User: The target is a bacterial DUF1653 domain-containing protein.

Target sequence: MTETEARALATHRHYKGGLYRVIGVARHSETEEAMIVYEHLWPHERGLWVRPAAMFNETLADGTPRFAPLDIPL

Starting nanobody, numbered sequentially: QVQLVESGGGLVQAGGSLRLSCTASGRTFRIADMAWFRQAPGKEREFLATVYWSSGATYYMDSVKGRFTISRDKGKNTVYLQMDSLKPEDTAVYYCTASRHHDGDKQYWGQGTQVTVSS

Structure prediction before any mutation:
Amino acid sequence: MTETEARALATHRHYKGGLYRVIGVARHSETEEAMIVYEHLWPHERGLWVRPAAMFNETLADGTPRFAPLDIPL
Amino acid sequence: QVQLVESGGGLVQAGGSLRLSCTASGRTFRIADMAWFRQAPGKEREFLATVYWSSGATYYMDSVKGRFTISRDKGKNTVYLQMDSLKPEDTAVYYCTASRHHDGDKQYWGQGTQVTVSS
């Protein structure tokens, strides 16, 4: 997938520049913890991942979001 | 286990240039990316730039874009940071990192190299 194609699908950008799409929220079957289900689009091979919502929404020590939402024009 | 060794730090006049190097040793994992961070005295550590190991794609924070260039030599497991047009606010300890996973929380960290930019 090219960067341009990934940008059209992406919902978030990782602080290292990678493009990701959040697919939804799932619950961990044993702990019931909310898990973000998301897809890596670019620049690596595509893949499906999960991460606790708290970790997905965290910031780095300097306040930079780990995953920054991408703006959607009106 | 991976060990990261930075070199190339030092004292430089404002407007000058330095080239940092970082070599990863211990081939116990595949490198997904290598990156540079820095920490100035009294400030939090900040991300600067990354290079993705397979594709060679790069990404920079706005504060250094156009002045710093990250590059890699895959054969030597080495990442470089060419720093041009240095400013006193670039004074910091510069850290190299390596990740086996592009979005993972775990990065291997070097011990850091001091860069001091005098006015």

Expert: All structures and binding outcomes here are computed predictions, not measurements.

User: What do Tyr52Phe, Ser54Arg and Lys106Arg do to the binder? In CDR2, Tyr52 hydrogen-bonds to the target's Lys16 and Gly18 backbone and lies against Lys16, Pro43 and His44. Ser54 and CDR3's Lys106 have no steady partners.

Expert: Predicted affinity rises, making this the best design so far. Phe52 loses the hydrogen bonds but keeps the target's Pro43 and His44. Arg54 meets His44 and forms a salt bridge with Glu45, while Arg106 stays free. The new charge pair may help, though no swap is isolated.

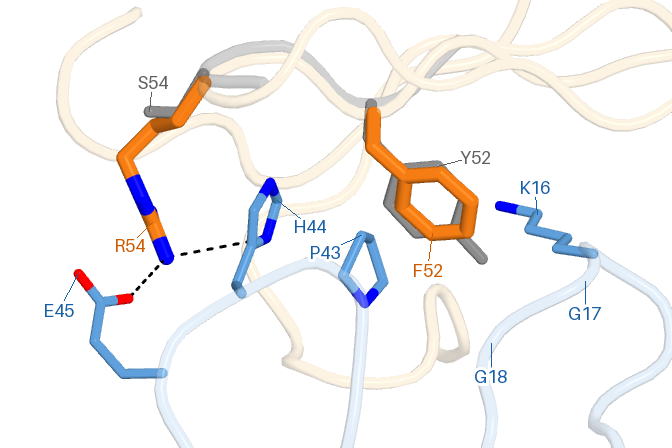
Tyr52Phe and Ser54Arg near target Lys16, Pro43, His44 and Glu45, with old side chains gray, new ones orange and target residues blue. These views use one predicted model apiece and draw its polar contacts as dashes; only those that persist from model to model count as bonds in the text.

User: And adding Ala35Asp, His101Asp and Asp103His? CDR1's Ala35 grazes the target's Lys16. In CDR3, His101 has no steady partner, while Asp103 bonds to the target's His14, Tyr38 and Arg51.

Expert: Predicted affinity falls sharply. Asp35 gains a salt bridge to the target's Lys16 and Asp101 stays free, but His103 only rests on Trp49. Losing the acid's polar network probably outweighs the gain.

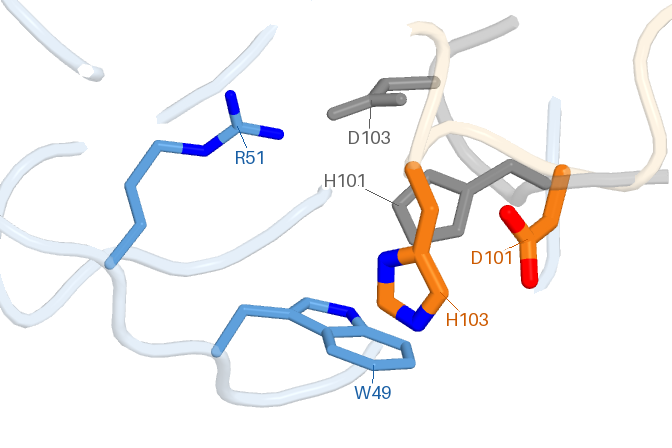
Asp103His and His101Asp near target Trp49 and Arg51, with the old binder overlaid on the new pose.

User: What about Asp33Gln, Arg54Tyr and Asp103Leu? The old residues form salt bridges with the target's Lys16, Glu45 and Arg51, respectively.

Expert: This variant is expected to be a much weaker binder, and the model cannot place it reliably. Removing three charge pairs at once is a plausible cause.

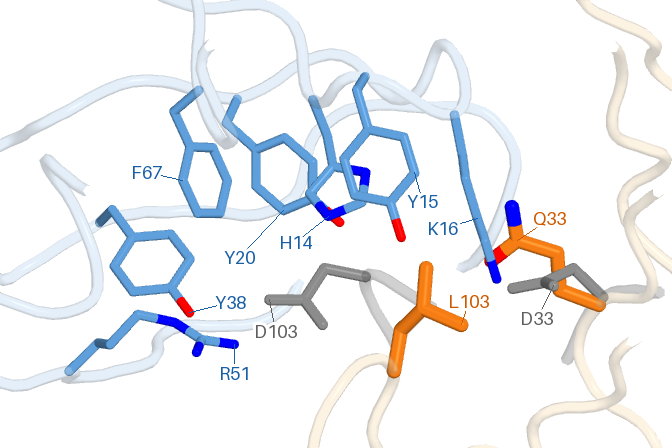
Asp103Leu and Asp33Gln overlaid on the earlier pose, near target His14, Lys16, Tyr38 and Arg51.

User: How do Arg54Thr, Asp103Glu and Asp105Ile fare? Arg54 pairs with the target's Glu45, both aspartates with Arg51, and Asp105 also with Arg66 and His14.

Expert: Predicted affinity falls steeply, with no dependable pose. Glutamate keeps the charge but adds length, and the other swaps remove charges, so any of them could contribute.

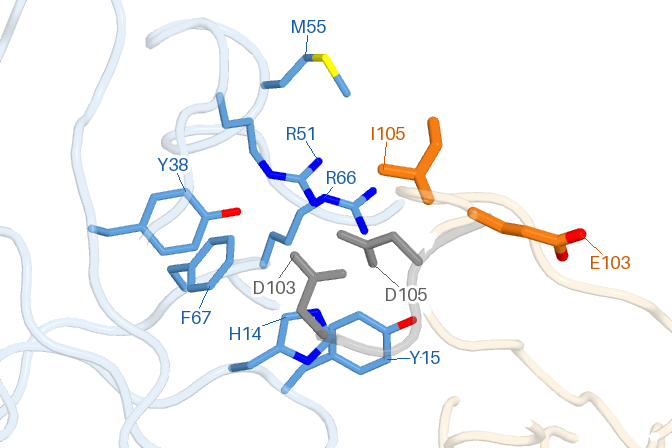
Asp105Ile and Asp103Glu overlaid on the earlier pose, near target His14, Arg51 and Arg66.

User: Next are Phe52Leu, Tyr59Asn and Gly104Asp. Phe52 covers the target's Pro43 and His44, CDR2's Tyr59 lies along Arg13, Lys16 and Gly17, and Gly104's backbone bonds to Lys16.

Expert: A much weaker binder is expected, and its placement is uncertain. Losing two broad aromatic surfaces may be responsible, but the swaps cannot be separated.

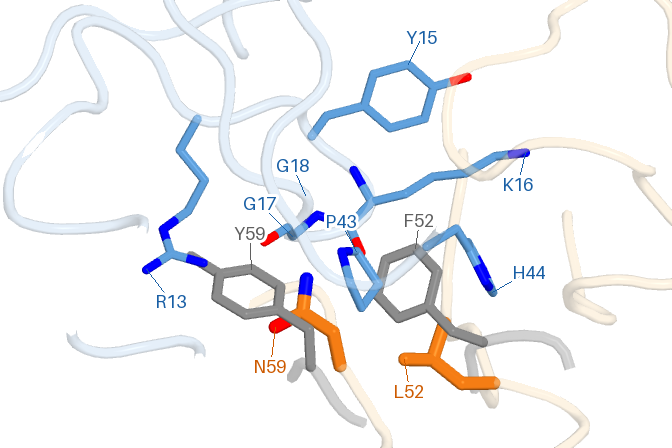
Tyr59Asn and Phe52Leu near target Arg13, Lys16, Pro43 and His44.

User: What happens with His102Val, Gly104Glu and Gln107Tyr, all in CDR3? His102 touches the target's Tyr20, Tyr38 and Trp49, and the other two hydrogen-bond to Lys16.

Expert: Predicted affinity falls. Val102 shifts to the target's His40 and Pro43, Glu104 finds no steady partner, and Tyr107 bonds to Tyr15 while leaning on Lys16. The new contacts apparently fail to make up for the lost hydrogen bonds.

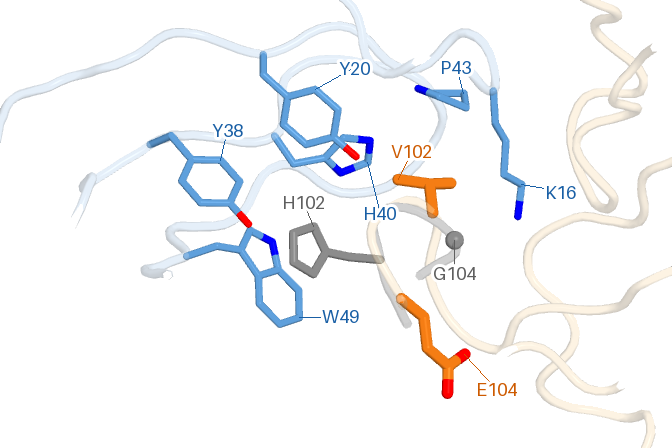
His102Val and Gly104Glu near target Lys16, Tyr20, His40 and Pro43.

User: And Asp105Thr alone? Asp105 bonds to the target's His14 and bridges Arg51 and Arg66.

Expert: It is expected to be a weaker binder. Thr105 only brushes the target's Arg51, and the binder's His102 loses contacts too. Simply making the loop less acidic probably suits these arginines poorly.

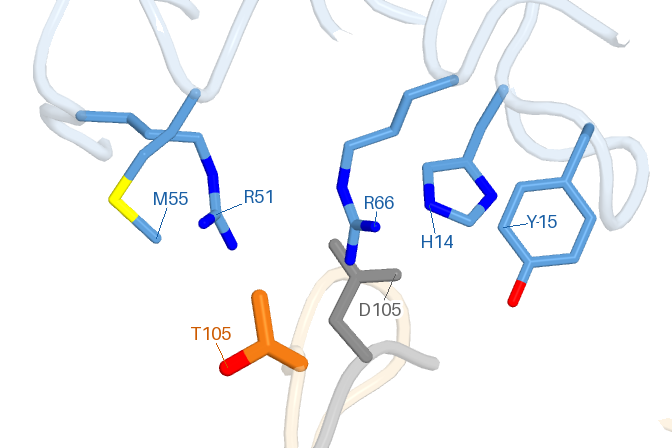
Asp105Thr near target His14, Arg51 and Arg66.

User: What of Arg54Ile, Tyr59Arg and Asp103Glu? Arg54 holds the target's His44 and Glu45, Tyr59 lies along Arg13, Lys16 and Gly17, and Asp103 engages His14, Tyr38 and Arg51.

Expert: There is a large fall in predicted affinity, and no trustworthy pose. A salt bridge is removed, and Arg59 would bring positive charge toward an already positive target patch. The longer Glu103 may also fit poorly.

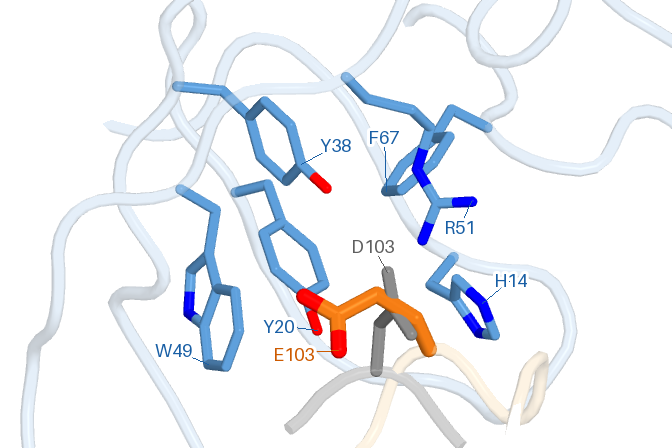
Asp103Glu near target His14, Tyr38 and Arg51.

User: How about Thr50Ile? This CDR2 threonine sits against the target's Lys16.

Expert: Predicted affinity falls a long way. Ile50 still touches that lysine, but the binder's Asp33 loses its salt bridge to it. The lysine's surroundings seem sensitive to side-chain shape and polarity.

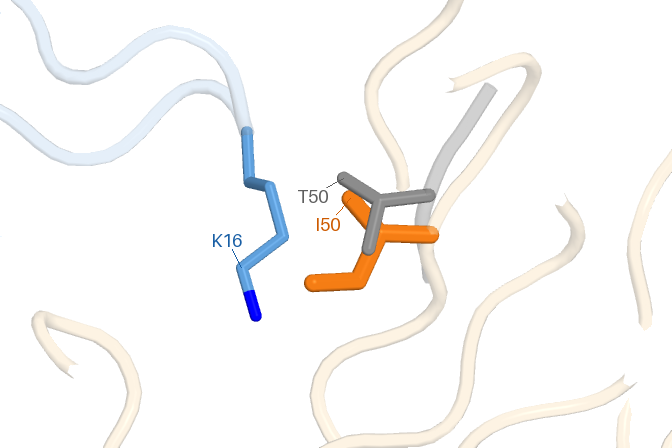
Thr50Ile beside target Lys16.

User: Now Ala32Asp, Gly104Asp and Asp105Pro? CDR1's Ala32 grazes the target's His44, Gly104's backbone bonds to Lys16, and Asp105 holds His14, Arg51 and Arg66.

Expert: This is expected to be a stronger binder and becomes the best design so far. Asp32 hydrogen-bonds to the target's His44, as do the backbones of the binder's Arg54 and Ser55. Asp104 skims the target's Arg66, and Pro105 rests on Arg51. The extra bonds may offset the lost salt bridges while Asp104 preserves the loop's charge, but credit cannot be divided.

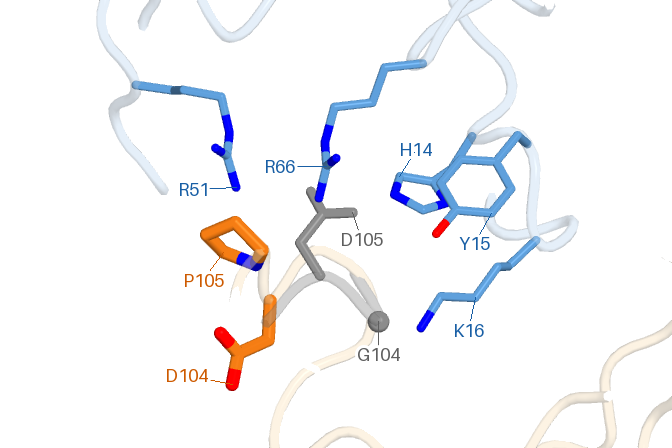
Asp105Pro and Gly104Asp near target Lys16, Arg51 and Arg66.

User: What does His102Pro do on top of that? His102 now touches the target's His14 and hydrogen-bonds to Lys16, Gly18 and Tyr20.

Expert: Predicted affinity rises, and this variant takes over as the best design so far. Pro102 gives up those contacts for the target's His40, while the binder's Asp103 gains packing and a backbone bond with the target's Tyr20. Proline may stiffen the loop in a shape that seats Asp103 well.

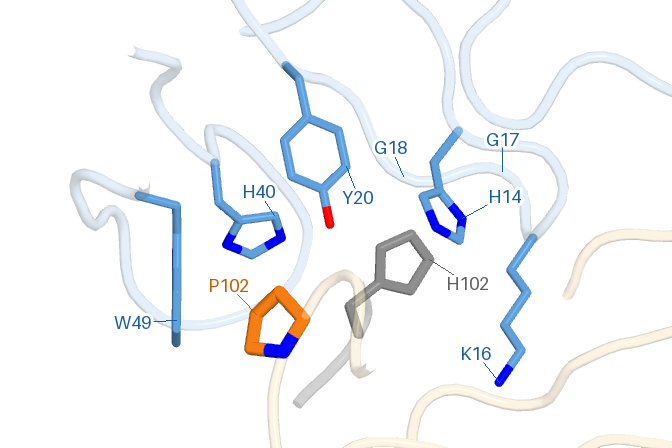
His102Pro near target Lys16, Tyr20 and His40.

User: And Pro105Ile? Pro105 now has only glancing contact with the target's Arg51 and Arg66.

Expert: Predicted affinity is about the same, so proline stays. Ile105 reaches the target's Trp49, but the binder's Ser99 and Gln107 lose their bonds to the target's Lys16. Gains and losses may cancel.

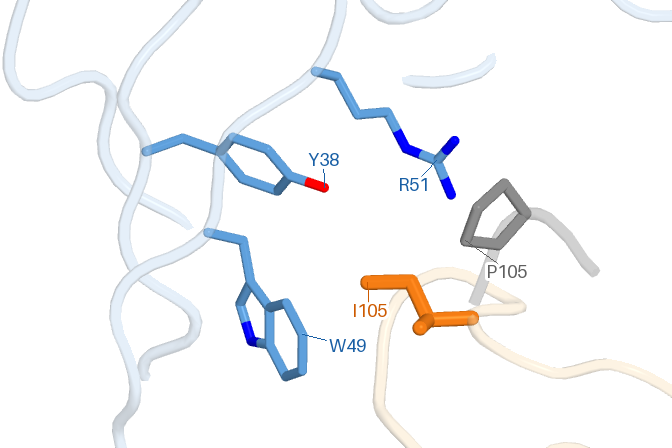
Pro105Ile near target Trp49 and Arg51, with the old binder overlaid on the new pose.

User: What about Ala35Gly, Thr50Pro and Trp53Leu? Thr50 presses on the target's Lys16, which Ala35 just reaches, and CDR2's Trp53 brushes His44.

Expert: The variant is expected to be a far weaker binder. Pro50 still meets the target's Lys16, Gly35 and Leu53 have no steady partners, and framework Phe37 loses the target's Tyr15. Glycine and proline may unsettle the binder's strands, though the contacts single out neither.

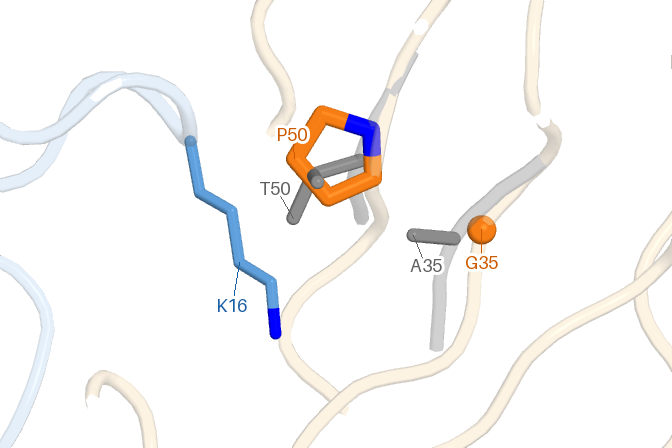
Thr50Pro and Ala35Gly beside target Lys16.

User: How do Thr50Gln, Tyr59Asn and His101Ile compare? Thr50 touches the target's Lys16, Tyr59 covers Arg13, Lys16 and Gly17, and His101 rests on Trp49.

Expert: Predicted affinity falls heavily. Ile101 keeps the target's Trp49 and Asn59 bonds to the Lys16 backbone, but Gln50 hardly reaches that lysine and the binder's Asp33 lets go of it. As with Thr50Ile, a disturbed lysine site is a likely contributor.

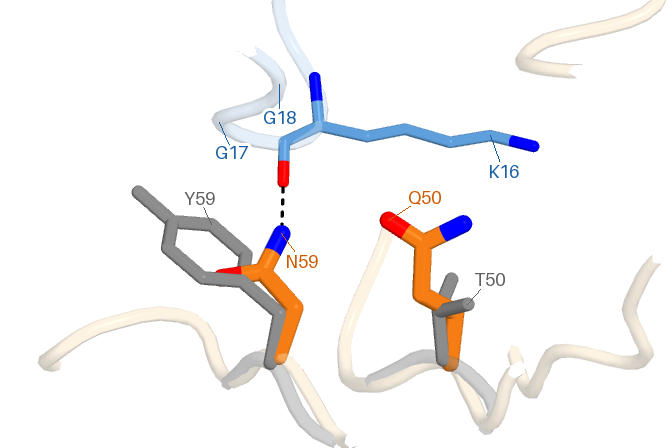
Tyr59Asn and Thr50Gln near target Lys16, Gly17 and Gly18, with the old binder overlaid on the new pose.

User: And Ser55Lys? This CDR2 serine bonds to the target's His44 through its backbone.

Expert: Predicted affinity is essentially unchanged, and serine stays. Lys55 keeps the bond and adds packing on the same histidine. The side chain probably matters little because the backbone supplies the bond.

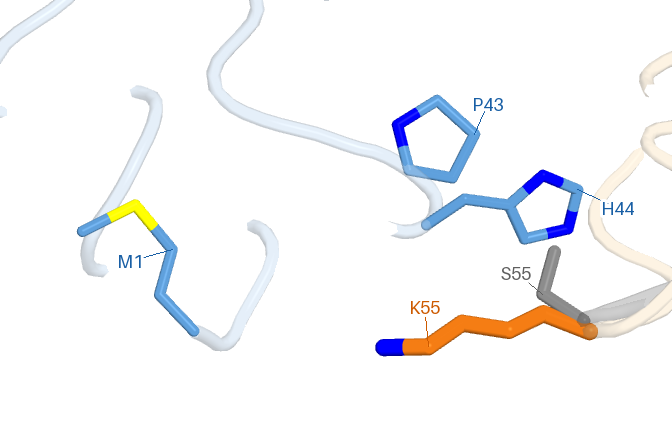
Ser55Lys near target Pro43 and His44.

User: What does Phe52Asn do? Phe52 now lies against the target's Lys16 and Pro43.

Expert: A far weaker binder is expected. Asn52 hydrogen-bonds to the target's His44 but leaves both former partners, and the binder's Asp33, Phe37 and Arg54 lose contacts. A small polar group apparently cannot replace the ring's packing.

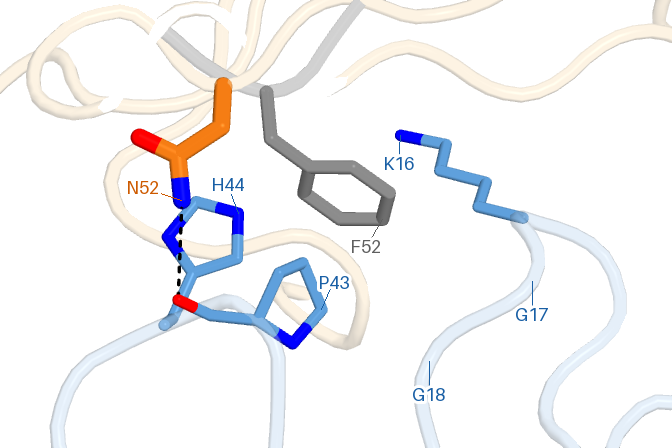
Phe52Asn near target Lys16, Pro43 and His44.

User: Which design comes out best overall?

Expert: The one carrying Ala32Asp, Tyr52Phe, Ser54Arg, His102Pro, Gly104Asp, Asp105Pro and Lys106Arg. It is expected to be a much stronger binder than the start, with a confidently modelled interface.

Final sequence: QVQLVESGGGLVQAGGSLRLSCTASGRTFRIDDMAWFRQAPGKEREFLATVFWRSGATYYMDSVKGRFTISRDKGKNTVYLQMDSLKPEDTAVYYCTASRHPDDPRQYWGQGTQVTVSS

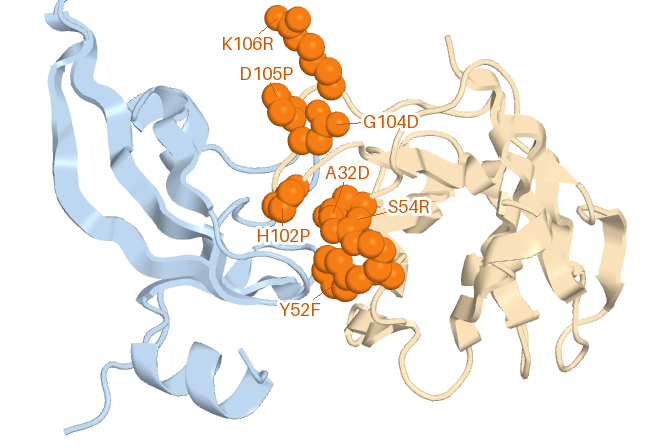
The final complex, with the target pale blue, the binder pale orange and side chains that differ from the start as orange spheres.

User: What does this target want from a binder?

Expert: The predictions favor enclosing the target's Lys16 with an acid at binder position 33, a small threonine at 50, aromatic rings at 47, 52 and 59, and hydrogen bonds from Ser99 and Gln107. For the target's His44 and Glu45, they favor the binder's Asp32 and Arg54, though neither is tested alone.

In CDR3, they favor proline at 102 beside a short acid at 103, which ends up bonding to the target's His14, Tyr20, Tyr38, Arg51 and Arg66. Every variant replacing Asp103 has much lower predicted affinity, although all carry other swaps. Position 55 accepts lysine, and 105 accepts proline or isoleucine in the final loop.

The predictions argue against replacing Thr50, putting a small polar residue at 52, or removing a CDR3 acid without compensation.